Our target was a protein containing an N-terminal domain like that of the lysozyme inhibitor LprI. The site was a largely helical surface, bordered by loops and rich in aspartate and glutamate.

The target sequence: MKSWLLVLALASLGAHAAEDGPTPCDNVDDSKASLACSAYNKKTAESELKDAYKDLLDRAKSNFSGEPAKQAKMKDLITAAQAQWEKTRDSDCTIETFEAKPGTPEFTTAQDDCIAQKSDERSEYLQTLANPGDEGDVPEQ

The starting design, a minibinder of 77 residues: MAKKKEKPIPEEEFQRLKAFMDRVFAEMSAELKAMKEALEALGGKDERLKNAYIRLGRFKRKLQIQWDRFKRMWLEA

Modelled complex:
């Protein structure tokens, strides 16, 4: 019942670009194509994370309308968490690519893939935060 | 002299797997396009459809990265 009110959220589709034409990932059959695809995946995953982060800040602001102290605190917590996550991502991706030789296409592909995967994981997590309470369609007896 | 490992699967099996994976990605891309068009027709207001679209897009990227890793391993063997 109350979940239909949450469908009116101000969320936007701007987080996802339309895929109307060929992408670098459509035909990956050599190292050069892998490099181009991984760069595309990094860029698109980072763009989607940027949008998920903006959407989270917007939800936090909207959830605490009229409560500027809570809005400010939530903004500070979200901003600090994102900055710490970026440092962790860089360290983890350095670990994951430690044995690849810097300056090779294989190293860059592995770095870009790692960043894309971490960015998607972070985007998914951020989308669970600061949502209005919604227990779903559990019937009350 | 560069050393090459044995391929992890025969060429014929690799080509069959590649054809299957190409079809899987084509189908996921078509579904994502259909979901995006449906969301635009709804003015972006169907939260469940929006979340499904986003999740499928992330799954497709995750699968693409793993498949490309396998292809690189196969090519370098």

Every structure and every effect on binding described here came from computation, not experiment.

The starting binder leaned mostly on its second helix. Its Arg61 formed salt bridges with the target's Glu48 and Asp120, while its Arg58 lay against the target's Asp120, Ser123 and Glu124. Farther along, binder Ile65 met target Asp113 and Gln117, binder Asp68 and Lys71 met target Val28, and binder Arg72 paired with target Asp113. Each mutant was compared with the best design up to that point, which I'll call the parent sequence.

The Arg61→Lys mutant was predicted to bind the target less avidly than the parent sequence, and was dropped. Lysine kept the hydrogen bond to target Thr44 and the salt bridge to Asp120, but lost the bridge to Glu48. A new pairing of binder Lys36 with target Asp20 did not compensate. Charge alone was apparently not enough: arginine's broad guanidinium group can span separate carboxylates more easily than lysine's amine.

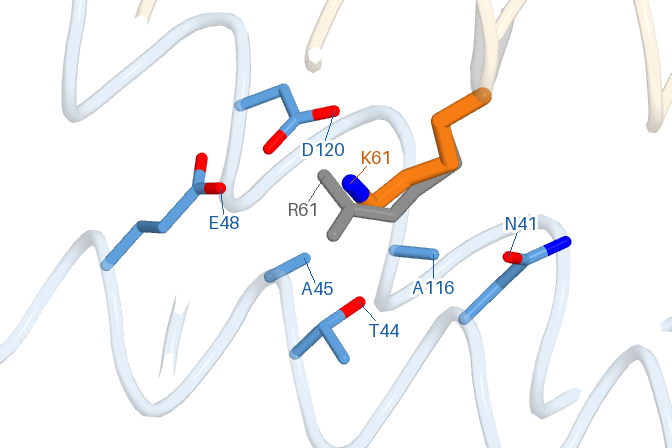
Arg61→Lys, with the old side chain in gray, the new in orange, and target residues including Thr44, Glu48 and Asp120 in blue. In every panel, a dashed line is a polar contact in that particular model; the text follows the consensus of the predictions, so the two can differ.

With Ile54→Leu + Arg58→Lys, the binder was expected to bind more tightly, and this became the parent sequence. Ile54 had rested on target His16, whereas leucine only grazed Glu48 and Gln127. Lys58 gave up arginine's hydrogen bond to target Gln127, stayed against Asp120 and Glu124, and gained a salt bridge with Glu48. That bridge was a plausible source of the gain, though neither mutation was tested alone.

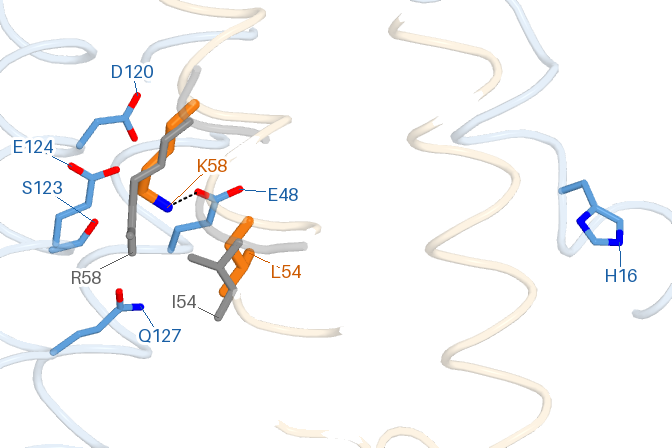
Ile54→Leu + Arg58→Lys among target His16, Glu48, Asp120, Glu124 and Gln127.

As for Asp68→Gly + Arg72→Leu, the modelled binder ended up binding about as well as before, so the pair was not kept. Both sat late in the second helix, and the pose shifted. Glycine lost the contact with target Val28. Arg72 had by now only skimmed target Ser34 and Thr109, and leucine settled against Asp30 instead. A loss and a gain may have cancelled.

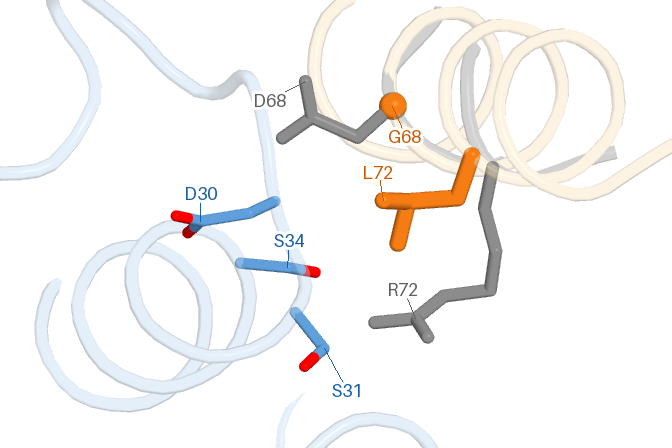
Asp68→Gly + Arg72→Leu near target Asp30, Ser31 and Ser34, with the old binder laid onto the new pose.

Relative to the parent sequence, Arg61→Tyr + Arg72→Glu made for a far poorer predicted binder. The mutant could not be placed reliably on the target, so its contacts were unknown. Tyrosine could not have reproduced Arg61's salt bridges, and glutamate brought negative charge toward an acidic surface. Either could have contributed.

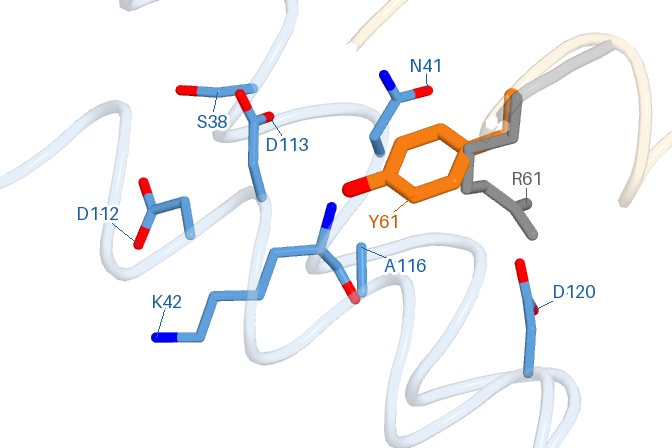
Arg61→Tyr laid onto the parent's pose, near target Asn41, Asp113, Ala116 and Asp120.

In the calculation, Tyr53→Asn rendered the binder no more or less sticky toward the target. Neither side chain held a steady contact from this spot on the second helix, which probably explained the indifference. Binder Lys58 picked up a salt bridge with target Asp120, but the parent sequence stayed.

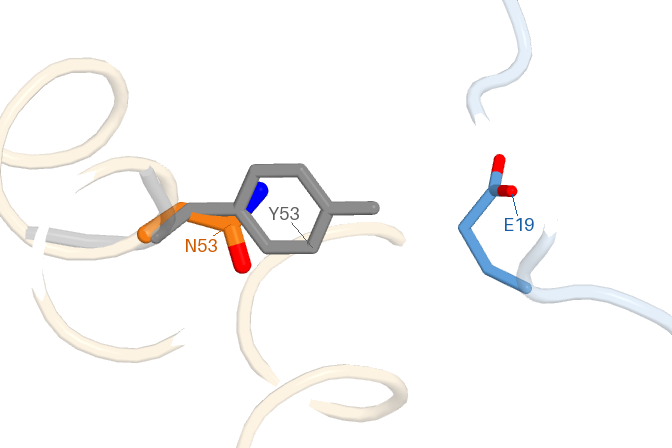
Tyr53→Asn beside target Glu19.

The Asp68→Phe mutant was predicted to bind just as the parent sequence did. The ring preserved aspartate's contact with target Val28 and also reached Cys37, while binder Gln64 gained a hydrogen bond to target Asn41. The contacts did not explain why these additions brought no benefit.

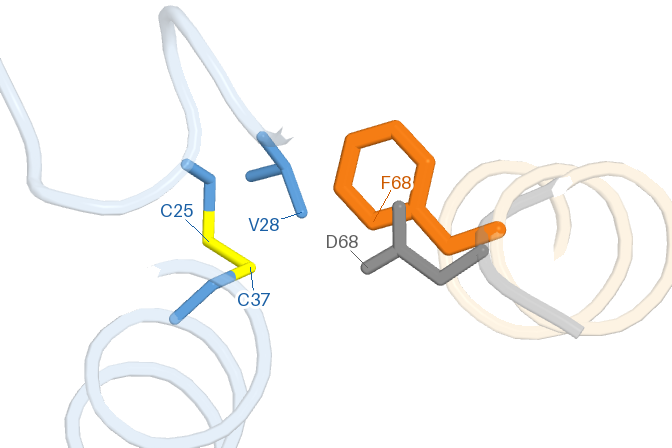
Asp68→Phe with target Cys25, Val28 and Cys37.

With Leu75→His, the binder was expected to hold on about as tightly. Near the end of the second helix, leucine and histidine alike only brushed target Asp29, so there was presumably little to gain or lose by making the position more polar.

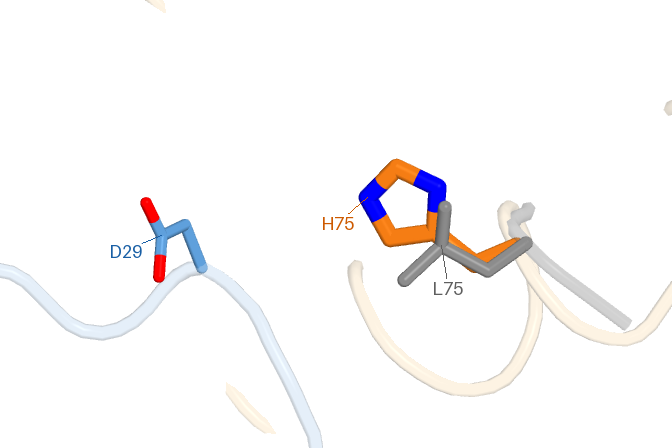
Leu75→His next to target Asp29.

As for Tyr53→Arg + Arg72→Lys, computed binding ended up about where it had been. In a shifted pose, Arg53 formed a salt bridge with target Glu19, where tyrosine had lacked a steady partner. Lys72 traded faint contacts with target Ser34 and Thr109 for a faint one with Glu106. Binder Lys50 and Lys58 also gained bridges to target Asp55 and Asp120, respectively. Exposed ion pairs often barely repay the cost of shedding water, which may have applied here.

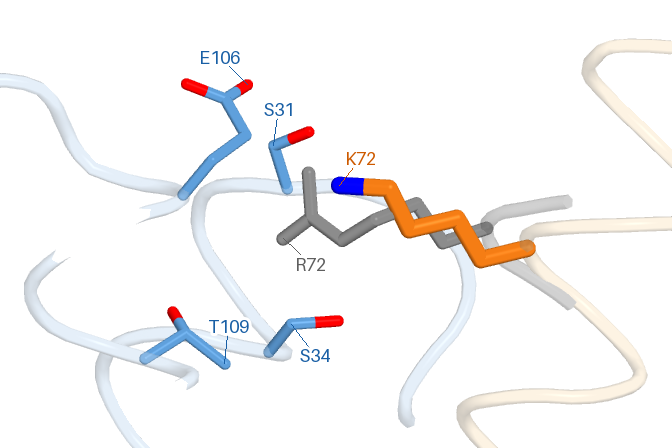
Arg72→Lys with target Ser31, Ser34, Glu106 and Thr109.

Compared with the parent sequence, Arg61→Val + Ile65→Phe gave a much poorer binder in the prediction, with no trustworthy pose. Valine was short and uncharged where arginine had reached target Glu48 and Asp120. Phenylalanine might also have crowded the spot where isoleucine met target Asp113 and Gln117, but the effects could not be separated.

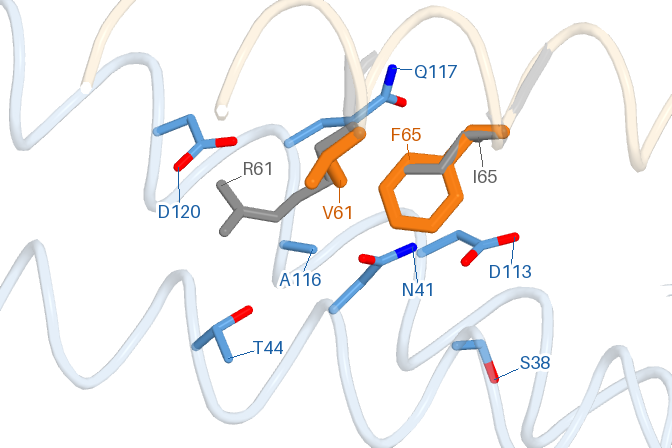
Arg61→Val + Ile65→Phe laid onto the parent's pose, near target Asn41, Thr44, Asp113, Gln117 and Asp120.

Arg72→Leu by itself rendered the modelled binder stickier toward the target, and it joined the parent sequence. In place of arginine's glancing contacts with target Ser34 and Thr109, leucine lay against the loop residues Asp29 and Asp30. The pose shifted, bringing binder Leu39 onto target Leu13, and binder Tyr53 onto target Ala17 with a hydrogen bond to the backbone of Ala18. Fit seemed to matter more than charge here, even beside aspartates. The same mutation had brought no gain alongside Asp68→Gly, suggesting that glycine had carried a cost, perhaps in packing or helix stability.

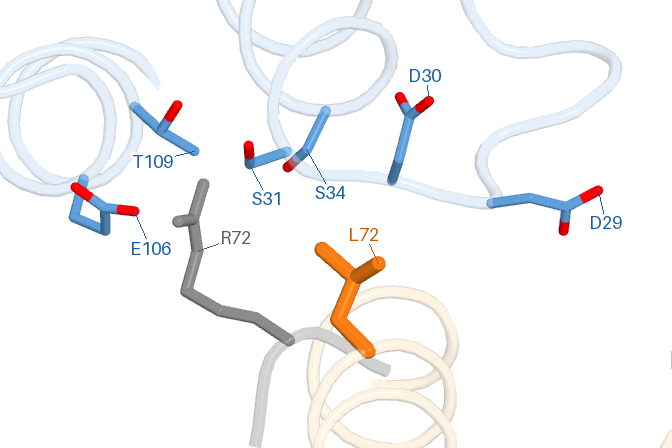
Arg72→Leu with target Asp29, Asp30, Ser34 and Thr109.

The Ser29→Asp mutant was predicted to bind as avidly as this new parent sequence. Neither residue, on the binder's first helix, made steady contact with the target. The pose moved and binder Glu40 left target Leu10, apparently at little cost.

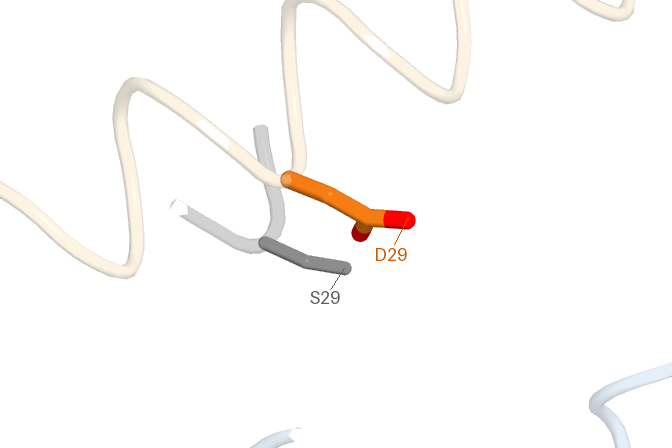
Ser29→Asp on the binder, with no target residue close enough to draw.

With Lys45→Gly + Asn51→Gln, the binder was expected to bind just as tightly. Position 45, in the loop between the binder's helices, had no lasting contact before or after. The longer glutamine rested on target Gln127, which asparagine had scarcely reached, but the pair offered no net advantage.

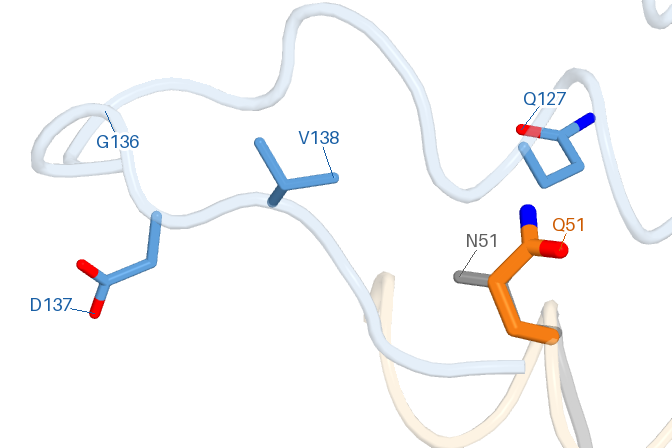
Asn51→Gln with target Gln127, Gly136, Asp137 and Val138.

As for Arg48→Gly + Leu72→Val, the binder was computed to bind about as well as before. Glycine removed a salt bridge from the start of the second helix to target Asp137, and valine kept target Asp30 but not Asp29. Binder Leu39 left target Leu13, while binder Glu76 gained hydrogen bonding to target Ser31. The bridge seemed dispensable and the smaller aliphatic residue acceptable, although the new bonding may have masked losses.

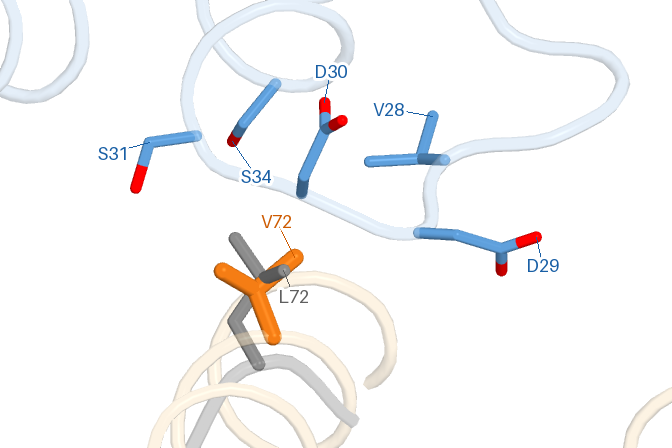
Leu72→Val with target Val28, Asp29, Asp30 and Ser31.

Relative to the parent sequence, Glu47→Lys produced an equivalent predicted binder. Neither side chain engaged the target steadily from the beginning of the second helix, so the charge reversal probably had little to act on. Binder Leu39 and Tyr53 lost their respective contacts with target Leu13 and Ala18 without evident penalty.

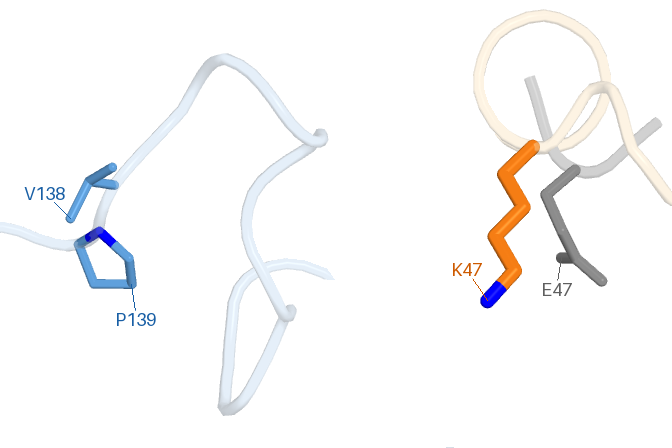
Glu47→Lys near target Val138 and Pro139.

Lys58→Arg + Arg61→Asn left the binder far less sticky in the calculation, and no dependable pose emerged. Both original residues had formed salt bridges with target Glu48. Arginine at 58 had been compatible with a defined pose in the starting design, so suspicion fell mainly on the short, neutral Asn61, although that mutation was not isolated.

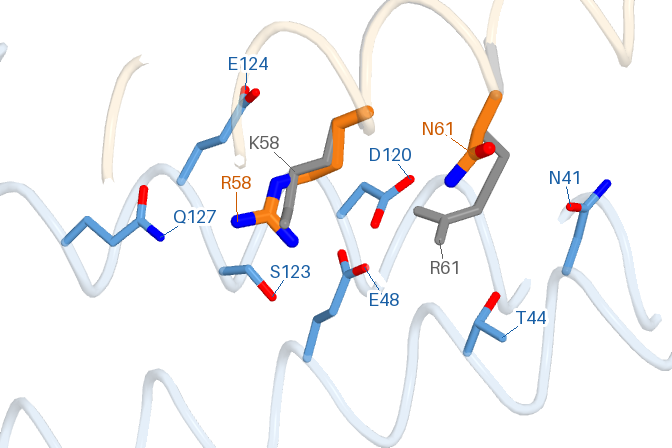
Lys58→Arg + Arg61→Asn laid onto the parent's pose, near target Thr44, Glu48, Asp120 and Glu124.

The Gly44→Tyr mutant was predicted to bind much as the parent sequence did. From the binder's loop, glycine had only just reached target Leu10, and the large ring did no more. Binder Leu39 again slipped off target Leu13. Extra bulk at this edge seemed to find nothing useful to hold.

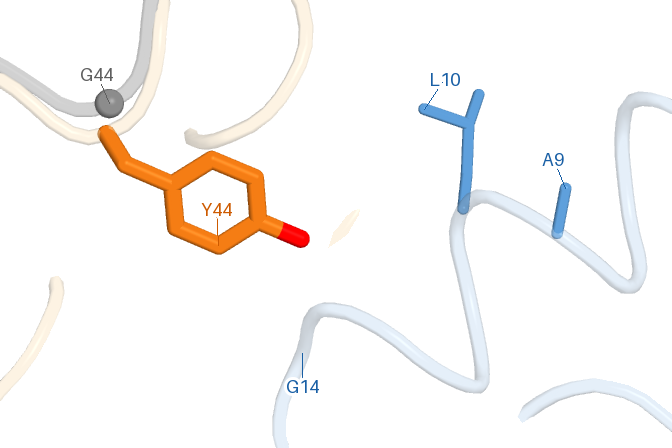
Gly44→Tyr near target Ala9, Leu10 and Gly14.

With Lys50→Asn + Lys71→Trp, the binder was expected to bind far less tightly. Asparagine lost the salt bridge to target Asp55. Tryptophan lay against target Val28 and Asp29, but lacked lysine's hydrogen bond to the Val28 backbone. The pose shifted, putting binder Glu76 near the like charge of target Glu106, and the binder lost packing on target Leu10 and Leu13 and its hydrogen bond to Ala18. The lysines may have tethered opposite ends of the second helix, though their separate contributions were unknown.

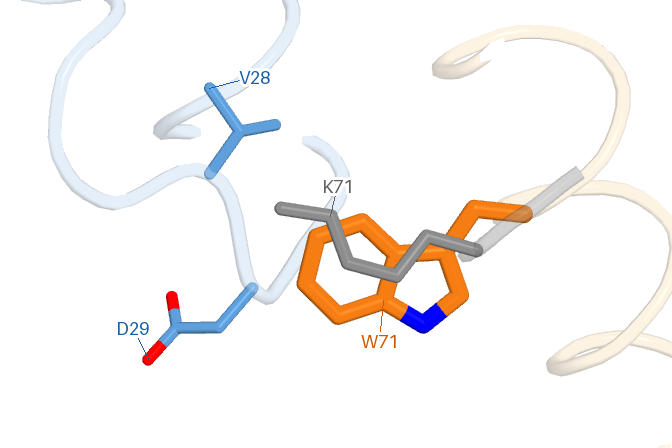
Lys71→Trp with target Val28 and Asp29.

As for Lys58→Leu + Gln66→Met, the modelled binder ended up binding far worse. Leucine still touched target Asp120 but lost the Glu48 salt bridge and the contact with Glu124. Gln66, on the same helix, had only grazed target Gln117, and methionine found no steady partner. A new bridge from binder Arg55 to target Glu124 did not rescue the mutant. Removing Lys58's charge from among those carboxylates was the likelier cause, though unproven.

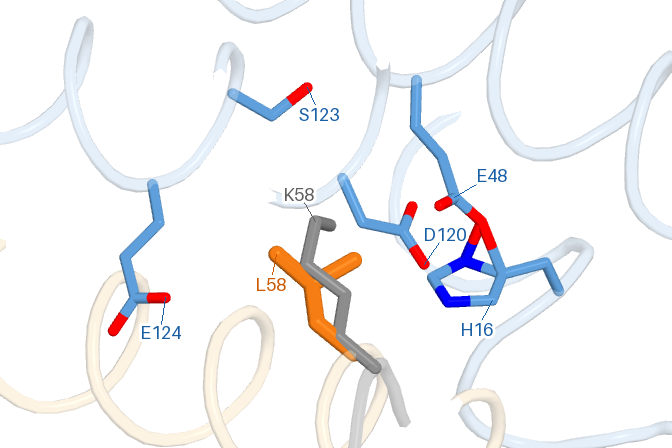
Lys58→Leu with target Glu48, Asp120, Ser123 and Glu124.

Against the current parent sequence, Tyr53→Asn again gave an equivalent predicted binder. This time tyrosine had something to lose: it lay on target Ala17 and Ala18 and hydrogen-bonded to the latter's backbone. Asparagine kept none of that, and in the shifted pose the first helix lost its packing on target Leu10 and Leu13. This flank of the interface therefore seemed to contribute little.

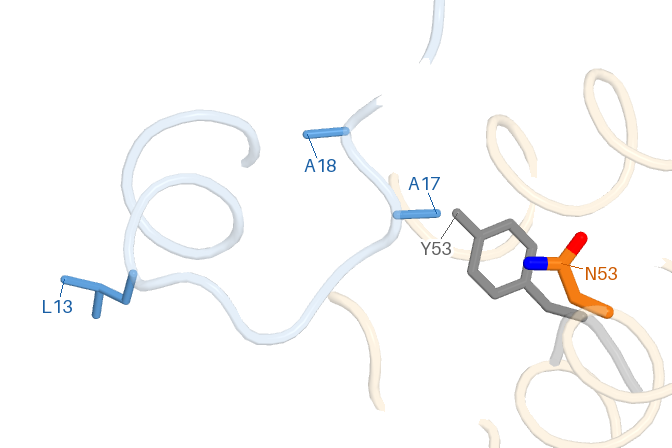
Tyr53→Asn with target Leu13, Ala17 and Ala18.

The best design overall thus carried Ile54→Leu + Arg58→Lys + Arg72→Leu. It was predicted to bind far better than the starting design, and its interface was modelled with confidence.

Its sequence: MAKKKEKPIPEEEFQRLKAFMDRVFAEMSAELKAMKEALEALGGKDERLKNAYLRLGKFKRKLQIQWDRFKLMWLEA

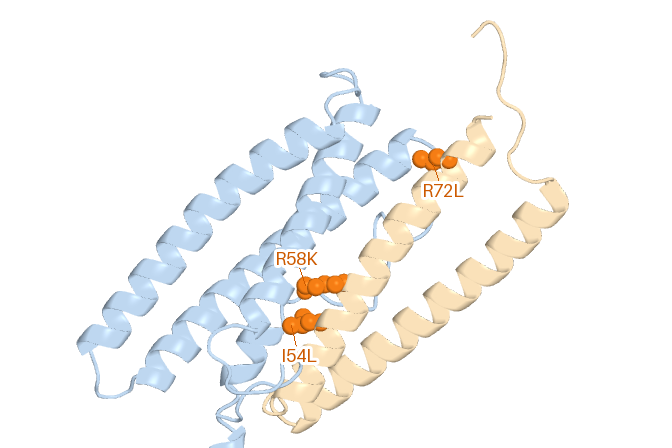
The final complex, with the target in pale blue, the binder in pale orange, and side chains that differ from the start as orange spheres.

So what did this target want from a binder? The predictions favored a helix presenting positive charge to the acidic patch around target Glu48 and Asp120. Binder position 61 called for arginine, since even lysine fell short. At 58 they favored lysine, which arrived together with Leu54. At 72 they favored leucine against the target's Asp29 and Asp30, with valine tolerated in a paired mutation.

Around that core, the favored design kept binder Lys50 paired with target Asp55, binder Lys71 bonded to the backbone of target Val28, and binder Ile65 against target Asp113 and Gln117, although these positions were only tested in combinations. Binder position 68 seemed to need a side chain that reached target Val28, and aspartate or phenylalanine served.

The predictions argued against glycine at 68, and most strongly against the combinations that put a neutral residue at 58 or 61, or removed Lys50 and Lys71 together. Extra bulk or charge at the edges left expected binding about the same. What they rewarded was basic side chains of the right shape at the acidic center, with aliphatic packing against the neighboring loop.